# Substitutions at the interface between a nanobody and a 2OG-Fe(II) oxygenase

The binder covers a surface of strands and loops on a bacterial protein of the 2OG-Fe(II) oxygenase superfamily, where aromatic side chains lie beside acidic residues and exposed backbone. The binder is a nanobody, numbered sequentially rather than by an antibody scheme. All structures and binding outcomes here are computed, and none is measured.

Target sequence: MNTIELEDGGTLLFDEAFLTKDLADRYFTELRDNCQWEQKLGIFGHMQPRLIASYGDAGISYRYSGMDYAALPWTAKLLEIKNKIEAVQGEYNYCLLNRYRSGSDSMGWHADDEPEMGNVIGSLSLGATRKFRIRHNETRETKTFLANHGSLIIMAGTMQQFWQHEVPKTKQVVGERINLTFRKILGDTK

Starting nanobody: QVQLVETGGGLVQPGGSLKLSCAASGSIVSFFEMGWYRQAPGKQRELVATMTRSGRTFSEDSVKGRFTISRDNAKNTVYLQMNSLKPEDTAVYYCNARRGGLFYFEYWGQGTQVTVSS

This is the structural model for those sequences.
Amino acid sequence: MNTIELEDGGTLLFDEAFLTKDLADRYFTELRDNCQWEQKLGIFGHMQPRLIASYGDAGISYRYSGMDYAALPWTAKLLEIKNKIEAVQGEYNYCLLNRYRSGSDSMGWHADDEPEMGNVIGSLSLGATRKFRIRHNETRETKTFLANHGSLIIMAGTMQQFWQHEVPKTKQVVGERINLTFRKILGDTK
Amino acid sequence: QVQLVETGGGLVQPGGSLKLSCAASGSIVSFFEMGWYRQAPGKQRELVATMTRSGRTFSEDSVKGRFTISRDNAKNTVYLQMNSLKPEDTAVYYCNARRGGLFYFEYWGQGTQVTVSS
């Protein structure tokens, strides 16, 4: 488990062995088989090419460009995972799960800097290994991490203000990935 | 359907200029981080320039000082002004819109060919 101090006040914690393989396998199977997966429309009405599920505290919802993203109640397994991550760093009331089908699914460079959310983001990876890259907005300095099965990334401090991150495509044949992104939603959002 | 449509590509001599346009449906250019990418034959797609939602810009070192990204919110259009063009700038140029936050959204245009040749 390493915490990296980033230029301009951000931090990134990386633990490549946060979960044992056996525990990660059990969480992967449970979440794959039992989460209420759905395919959501994007902001402009296009079907997003991945499955999502969202869970959180009672009454948590997020409204974005006219769409409501109401959280389902925590499951016992998600609370167990949440507690493990909070024991490391952060306090969370919401989790978005993303289910990637293959290496052709990706997330380009972006930041998660919306003012309605806390600055601590806990990211647990299950299933296929994917690169996770970070890049400074001004200097363009880049760092790469292998987000393997059972690995944890926690982004904190001012990281989302000065850095972006991506999950690049890969031509390798890879299996499914489930990413759990834990966040704190700050009060009701409109 | 939401689309990003690039125009303004073509054949130009070395040292020449072109201005690419990316027209978008909706109010996407001020809502998303906008970018220009390019892909030369046999190479990976690479970033050229970006503009944040607040209007801050970045250009890659290979094009810094020669290429400028700009936008016109009233026309919902993003531009790439390309000056002092070189043969190595030959590529298909793509417009891109992306936004993070709770959810990640990403859109690409179909691309426009730029060829710099004598």
């Amino acid at each position: 488990m390493n915490t990296i101090e980033l230029e301009d006040g951000g931090t990134l914690l990386f633990d490549e062995a946060f979960l044992t393989k056996d525990l990660a396998d059990r969480y992967f199977t449970e979440l794959r088989d039992n989460c209420q997966w759905e395919q959501k429309l994007g902001i402009f009405g296009h079907m997003q090419p991945r499955l999502i599920a969202s869970y959180g505290d009672a009454g948590i919802s997020y409204r974005y460009s006219g769409m409501d993203y109401a959280a389902l109640p925590w499951t016992a397994k998600l609370l167990e995972i949440k507690n493990k991550i909070e024991a490391v760093q952060g306090e969370y009331n919401y989790c978005l799960l993303n289910r990637y089908r293959s290496g052709s699914d990706s997330m380009g460079w972006h930041a998660d800097d919306e003012p309605e959310m806390g600055n601590v983001i806990g990211s647990l990876s299950l299933g296929a290994t994917r690169k996770f890259r970070i890049r400074h907005n001004e200097t363009r300095e880049t760092k790469t991490f292998l987000a393997n099965h059972g690995s944890l990334i926690i982004m904190a401090g001012t990281m989302q203000q000065f850095w972006q991150h991506e999950v690049p495509k890969t031509k390798q044949v890879v299996g499914e990935r489930i990413n759990l992104t834990f966040r704190k939603i700050l009060g009701d959002t409109k | 359907q939401v689309q990003l449509v690039e125009t303004g590509g073509g054949l130009v001599q070395p040292g020449g200029s072109l201005k690419l346009s990316c027209a978008a449906s909706g109010s996407i250019v001020s809502f998303f981080e906008m970018g220009w990418y390019r892909q030369a034959p046999g190479k990976q797609r690479e970033l050229v320039a970006t503009m944040t939602r607040s209007g801050r810009t970045f250009s890659e070192d290979s094009v810094k000082g020669r290429f400028t990204i700009s936008r016109d919110n009233a026309k919902n259009t993003v531009y790439l002004q390309m000056n002092s063009l070189k043969p190595e700038d030959t590529a298909v140029y793509y417009c891109n819109a992306r936004r993070g936050g709770l959810f990640y959204f990403e859109y690409w245009g179909q691309g426009t060919q730029v060829t710099v040749s004598s």

Initially, the binder's CDR3 rests against the target's Y62, Y64, L96 and M107 to H110. CDR1 meets the target's I43, F44 and Q164, and CDR2 reaches its D113 and R140. Each step makes substitutions in the reference, the best design up to that point.

## CDR3 and CDR1 near the target's W109 and Y64

Step 1 makes R98->M in CDR3, where the arginine lies against the target's W109 and hydrogen-bonds to its backbone. Predicted binding is reduced, and the reference stays. The variant cannot be placed reliably, perhaps because methionine offers the exposed backbone no hydrogen-bond donor.

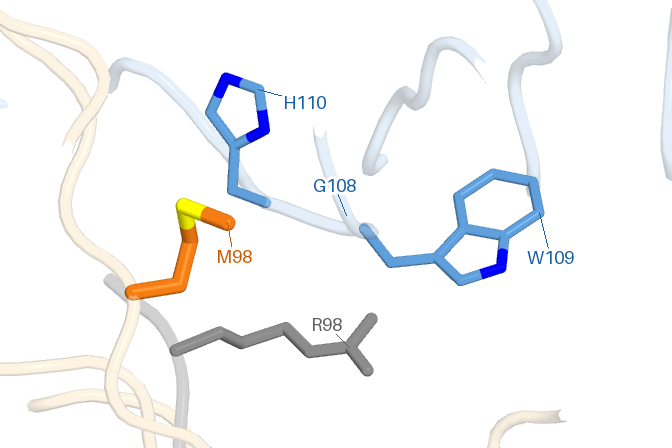
R98->M beside the target's G108, W109 and H110, with the old side chain gray, the new one orange and target residues blue. Only one of the repeated predictions is pictured each time, with dashes for its possible hydrogen bonds; the text goes by what most predictions agree on, which may be fewer bonds.

Step 2 pairs R98->P, at the same W109 contact, with G100->L, at a CDR3 glycine that grazes the target's Y64, H110 and E114. The result is a predicted loss, and neither is kept. The binding geometry is uncertain; proline's rigidity or leucine's bulk could each disturb the loop.

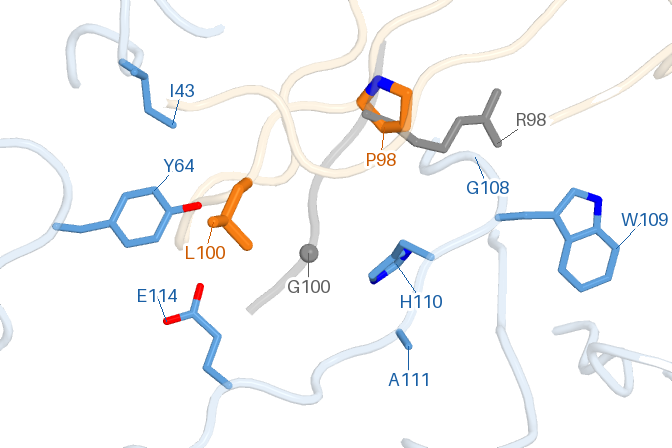
G100->L and R98->P, overlaid on the earlier pose, near the target's Y64, W109, H110 and E114.

Step 3 introduces F31->S in CDR1, replacing a ring that leans on the target's I43 and Y64. Predicted binding is essentially unchanged, so F31 remains. Serine makes no lasting contact, but the binder's Y107 picks up the target's I43, which may compensate.

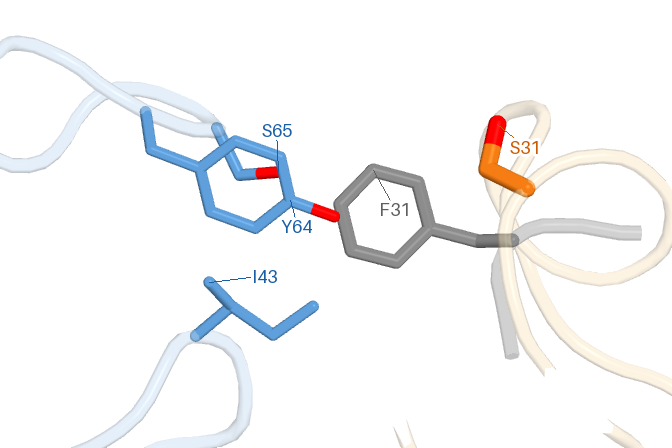
F31->S near the target's I43, Y64 and S65.

## The CDR2 edge and the aromatic contacts

Step 4 makes T52->Y in CDR2, where threonine has no consistent partner. Predicted affinity increases, and the variant becomes the reference. The tyrosine lies against the target's N137 and Q164 and hydrogen-bonds to R140 and the N137 backbone, while the binder's R56 gains a salt bridge to the target's E138. A long side chain with a polar tip probably spans a gap that threonine cannot.

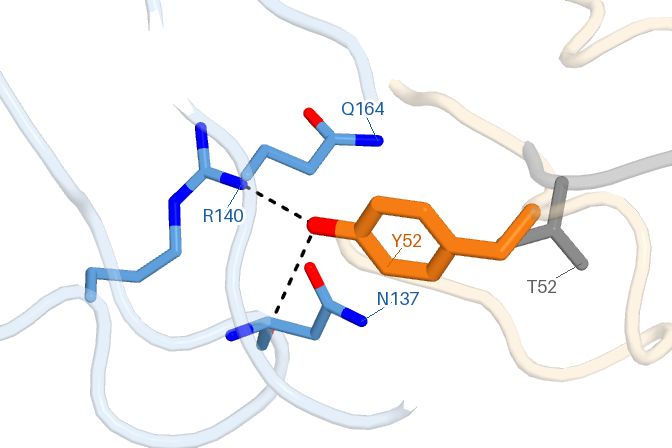
T52->Y with the target's N137, R140 and Q164.

Step 5 combines L102->I and Y104->F in CDR3. The leucine sits among the target's Y62, Y94, M117 and I185, and the tyrosine contacts R50 and M107 to H110, hydrogen-bonding to the G108 backbone. Predicted affinity is about level, and the reference stands. Isoleucine keeps the hydrophobic contacts and adds the target's L96, while phenylalanine stays against M107 to H110 without the hydrogen bond. Both sites seem to tolerate conservative changes.

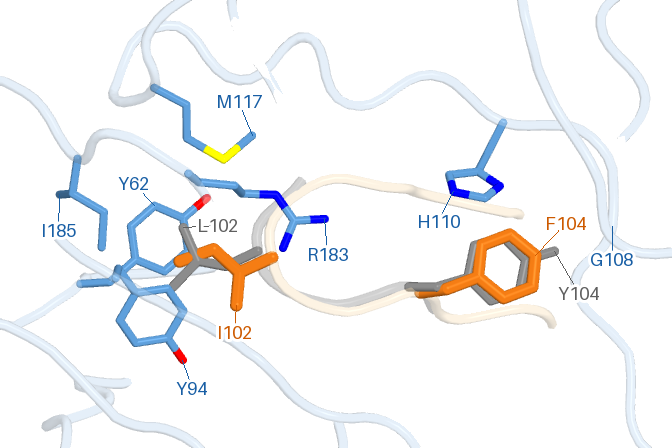
L102->I and Y104->F among the target's Y62, Y94, G108, H110 and M117.

Step 6 makes I28->R and F32->L in CDR1, at residues touching the target's F44 and I43 respectively, plus Y52->F at the tyrosine bonded to N137 and R140. The modelled interaction gets weaker, and all are discarded. Both CDR1 positions lose contact, and F52 retains only the target's N137, without hydrogen bonds. The missing hydroxyl is a plausible cause, though it is not isolated.

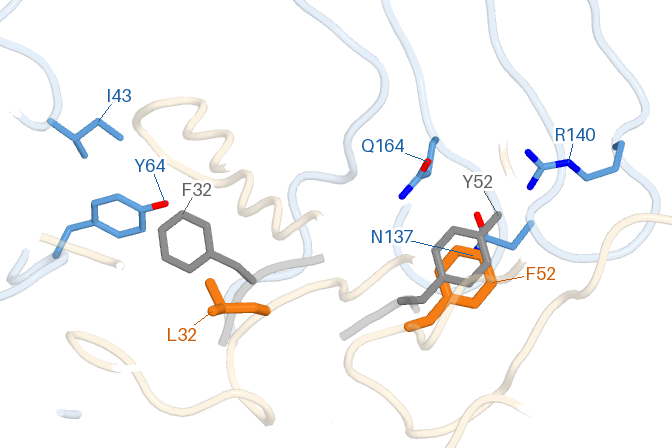
Y52->F and F32->L near the target's I43, N137, R140 and Q164.

## CDR3 and CDR1 along the target's M107 and F44

Step 7 introduces Y104->E, at the ring beside the target's M107 to H110, and Y107->L, at a CDR3 ring that touches F44 and hydrogen-bonds to the I43 backbone. Predicted binding is improved, and both carry forward. The binder settles differently: E104 contacts the target's P49 and M107, keeps the G108 bond and uses its own backbone to bond to Q48, while L107 has no stable partner. The binder's G100 and G101 gain backbone bonds to the target's W109 and R50, so the benefit may come from repositioning the loop.

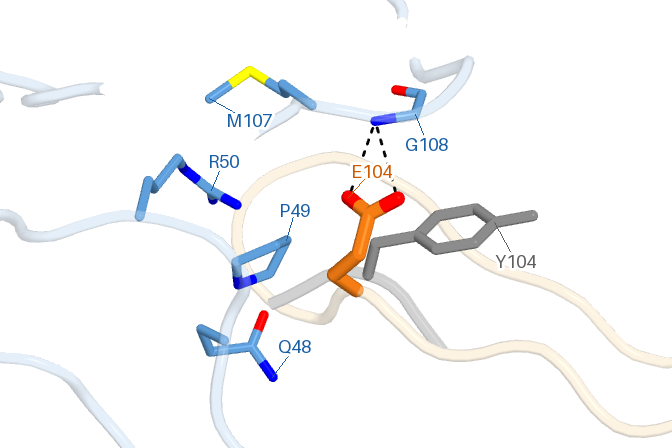
Y104->E, with the old binder overlaid on the new pose, near the target's Q48, P49, M107 and G108.

Step 8 makes E33->R, at a CDR1 residue hydrogen-bonded to the target's Q164, and F105->L, at a CDR3 ring resting on F44 and H46. A large predicted loss follows, leaving the reference as it was. No dependable complex emerges, so the charge reversal and the lost ring cannot be assessed separately.

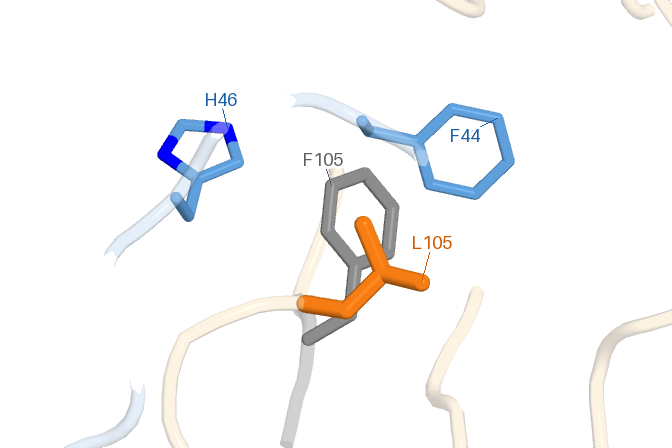
F105->L, overlaid on the earlier pose, beside the target's F44 and H46.

Step 9 combines F32->S, at a ring now touching the target's F44, with E104->H, at the glutamate bonded to Q48 and G108. Predicted affinity is higher, making this the reference. The binder reorients again, with H104 against the target's M107, G108 and H110 and bonded to the W109 backbone. S32 only brushes A111 and D113. The binder's R53 adds contacts with the target's D113, and its R56 forms a salt bridge with D8, so a better CDR2 fit may contribute.

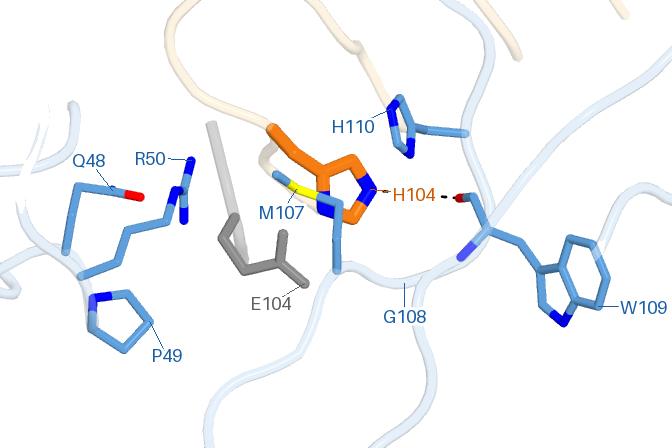
E104->H near the target's M107, G108, W109 and H110.

## Around the target's acidic loop and H110

Step 10 makes R98->Q and R99->Y in CDR3. R98 now sits near the like charge of the target's R135, while R99 lies against Y64 and forms a salt bridge with E114. Predicted affinity decreases sharply, and the pair is dropped. The model finds no trustworthy arrangement, which leaves the cause open.

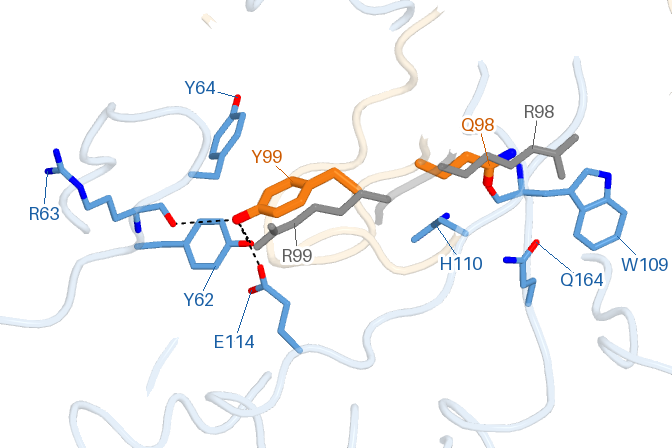
R99->Y and R98->Q near the target's Y64, W109, H110 and E114.

Step 11 introduces Y52->S, F58->I and G101->P. In CDR2, Y52 bonds to the target's N137 and R140, and F58 covers E138 and R140; in CDR3, the G101 backbone bonds to D112. Predicted binding is greatly reduced, and none is retained. The variant has no well-defined placement. Removing the rings could strip the CDR2 edge, and proline lacks a backbone NH to donate, but the effects are confounded.

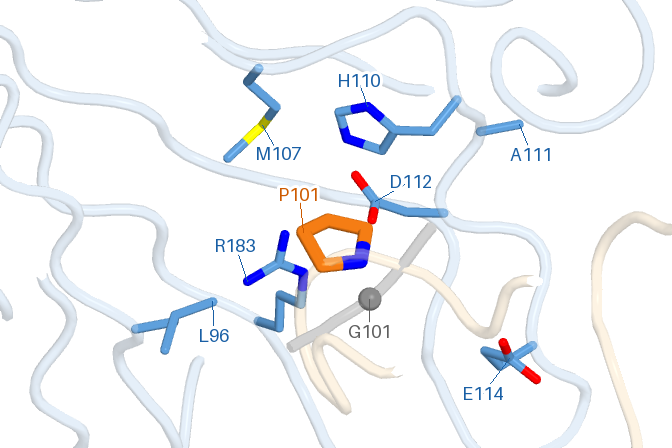
G101->P near the target's H110, A111, D112 and R183.

Step 12 makes R99->Y alone, again replacing the arginine that meets the target's Y64 and E114. The modelled interaction is about as strong as before, and R99 stays. Tyrosine keeps the Y64 contact without the salt bridge, which therefore seems dispensable. The loss in step 10 probably involves R98->Q, alone or in that pairing.

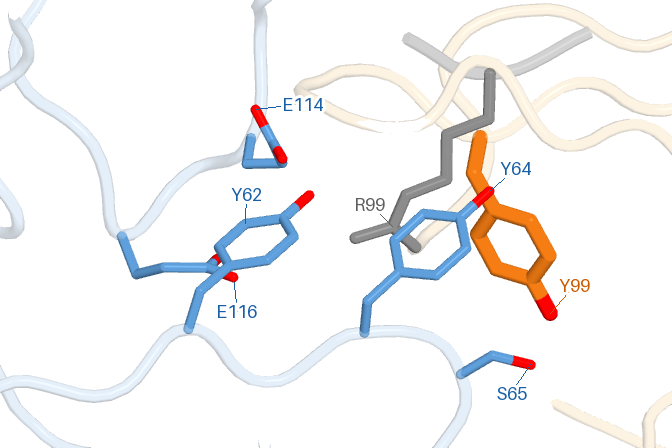
R99->Y beside the target's Y64, S65 and E114.

Step 13 pairs S32->N, at a serine that skims the target's A111 and D113, with T57->I, at a CDR2 residue that skims E138. Predicted affinity is lower, so the reference holds. Both replacements keep the same marginal contacts, which do not explain the loss.

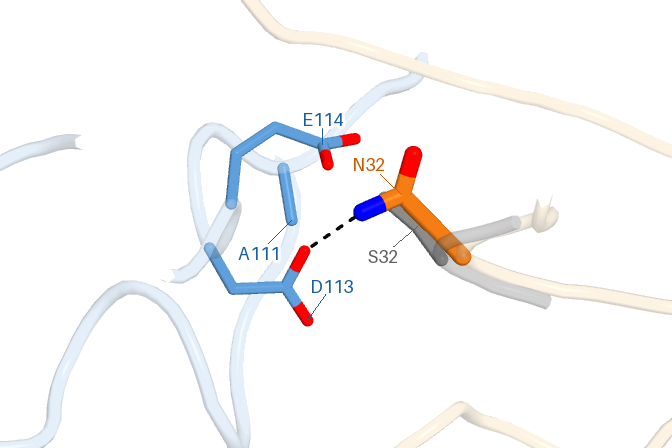
S32->N near the target's A111, D113 and E114.

Step 14 makes E33->R, R98->Q and L107->Y. E33 bonds to the target's Q164, R98 lies near R135, and L107 touches F44. This gives a predicted gain, and all enter the reference. R33 keeps the Q164 bond, both R33 and Q98 bond to the target's W109 backbone, and Q98 also contacts H110. The restored Y107 meets the target's I43 and hydrogen-bonds to S65. E33->R and R98->Q each appeared in earlier losses, so their value seems to depend on context. Together they may move positive charge away from the target's R135 while supplying donors to W109.

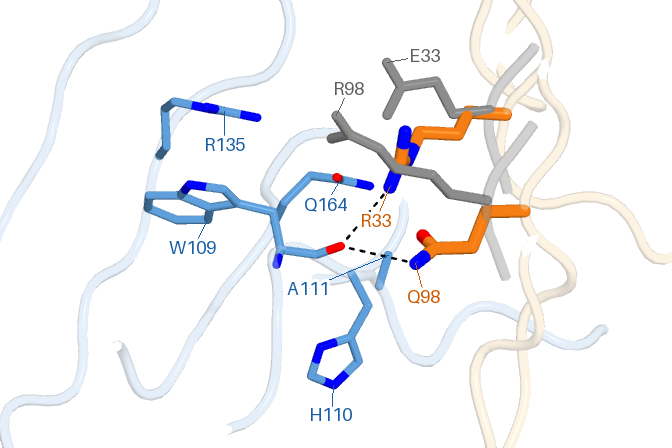
R98->Q and E33->R with the target's W109, H110, R135 and Q164.

Step 15 introduces R53->V and T57->R in CDR2 with Q98->L in CDR3. R53 forms a salt bridge with the target's D113, T57 is on the fringe of E138, and Q98 engages W109 and H110. The modelled interaction gets much weaker, and the reference is retained. No credible complex is obtained. Valine and leucine cannot make the polar contacts they replace, a likely but unisolated cause.

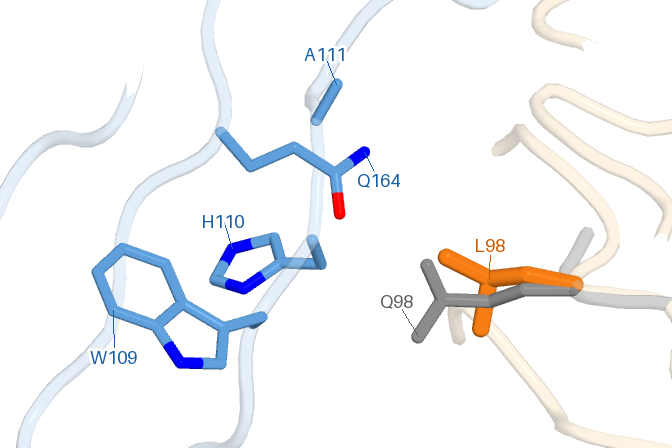
Q98->L, overlaid on the earlier pose, near the target's W109, H110 and Q164.

## What the target surface favors

The best design is that of step 14, with a confidently modelled interface and much higher predicted affinity than the start. It carries F32->S, E33->R, T52->Y, R98->Q and Y104->H.

Best design: QVQLVETGGGLVQPGGSLKLSCAASGSIVSFSRMGWYRQAPGKQRELVATMYRSGRTFSEDSVKGRFTISRDNAKNTVYLQMNSLKPEDTAVYYCNAQRGGLFHFEYWGQGTQVTVSS

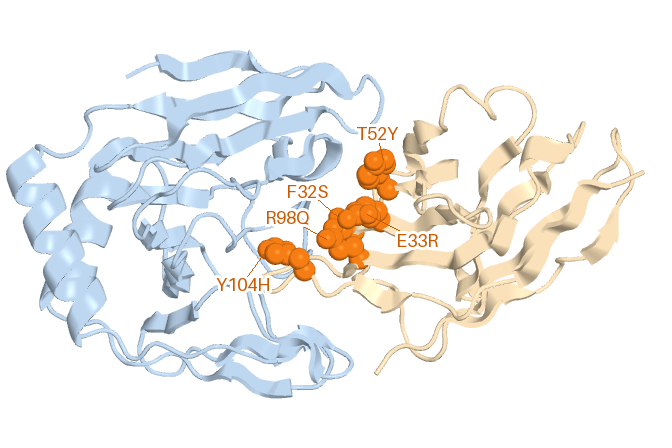
The final complex, with the target pale blue, the binder pale orange and side chains that differ from the start as orange spheres.

The predictions favor a hydrophobic CDR3 anchor flanked by polar contacts. Binder position 102 suits leucine or isoleucine against the target's Y62, Y94, L96 and M117. The rings of binder residues F103, F105 and Y107 cover the target's surface around Y64 and I43, although F103 is never varied.

In CDR2, the predictions favor tyrosine at 52, facing the target's N137, R140 and Q164; this is the only gain traced to a single substitution. The binder's arginines at 53 and 56 complement the target's D113, D8 and E138. The target's W109 backbone suits hydrogen-bond donors, here the binder's R33 and Q98, introduced together. In the best design, the binder's H104 bonds to the target's H110 and its S32 to D113.

Binder positions 31, 99 and 104 appear tolerant. The predictions argue against nonpolar residues at 98, which accompany a loss each time. With less certainty, because these occur only in combinations, they also disfavor replacing G100 or G101, or removing the hydroxyl at 52, the charge at 53 or the rings at 58 and 105.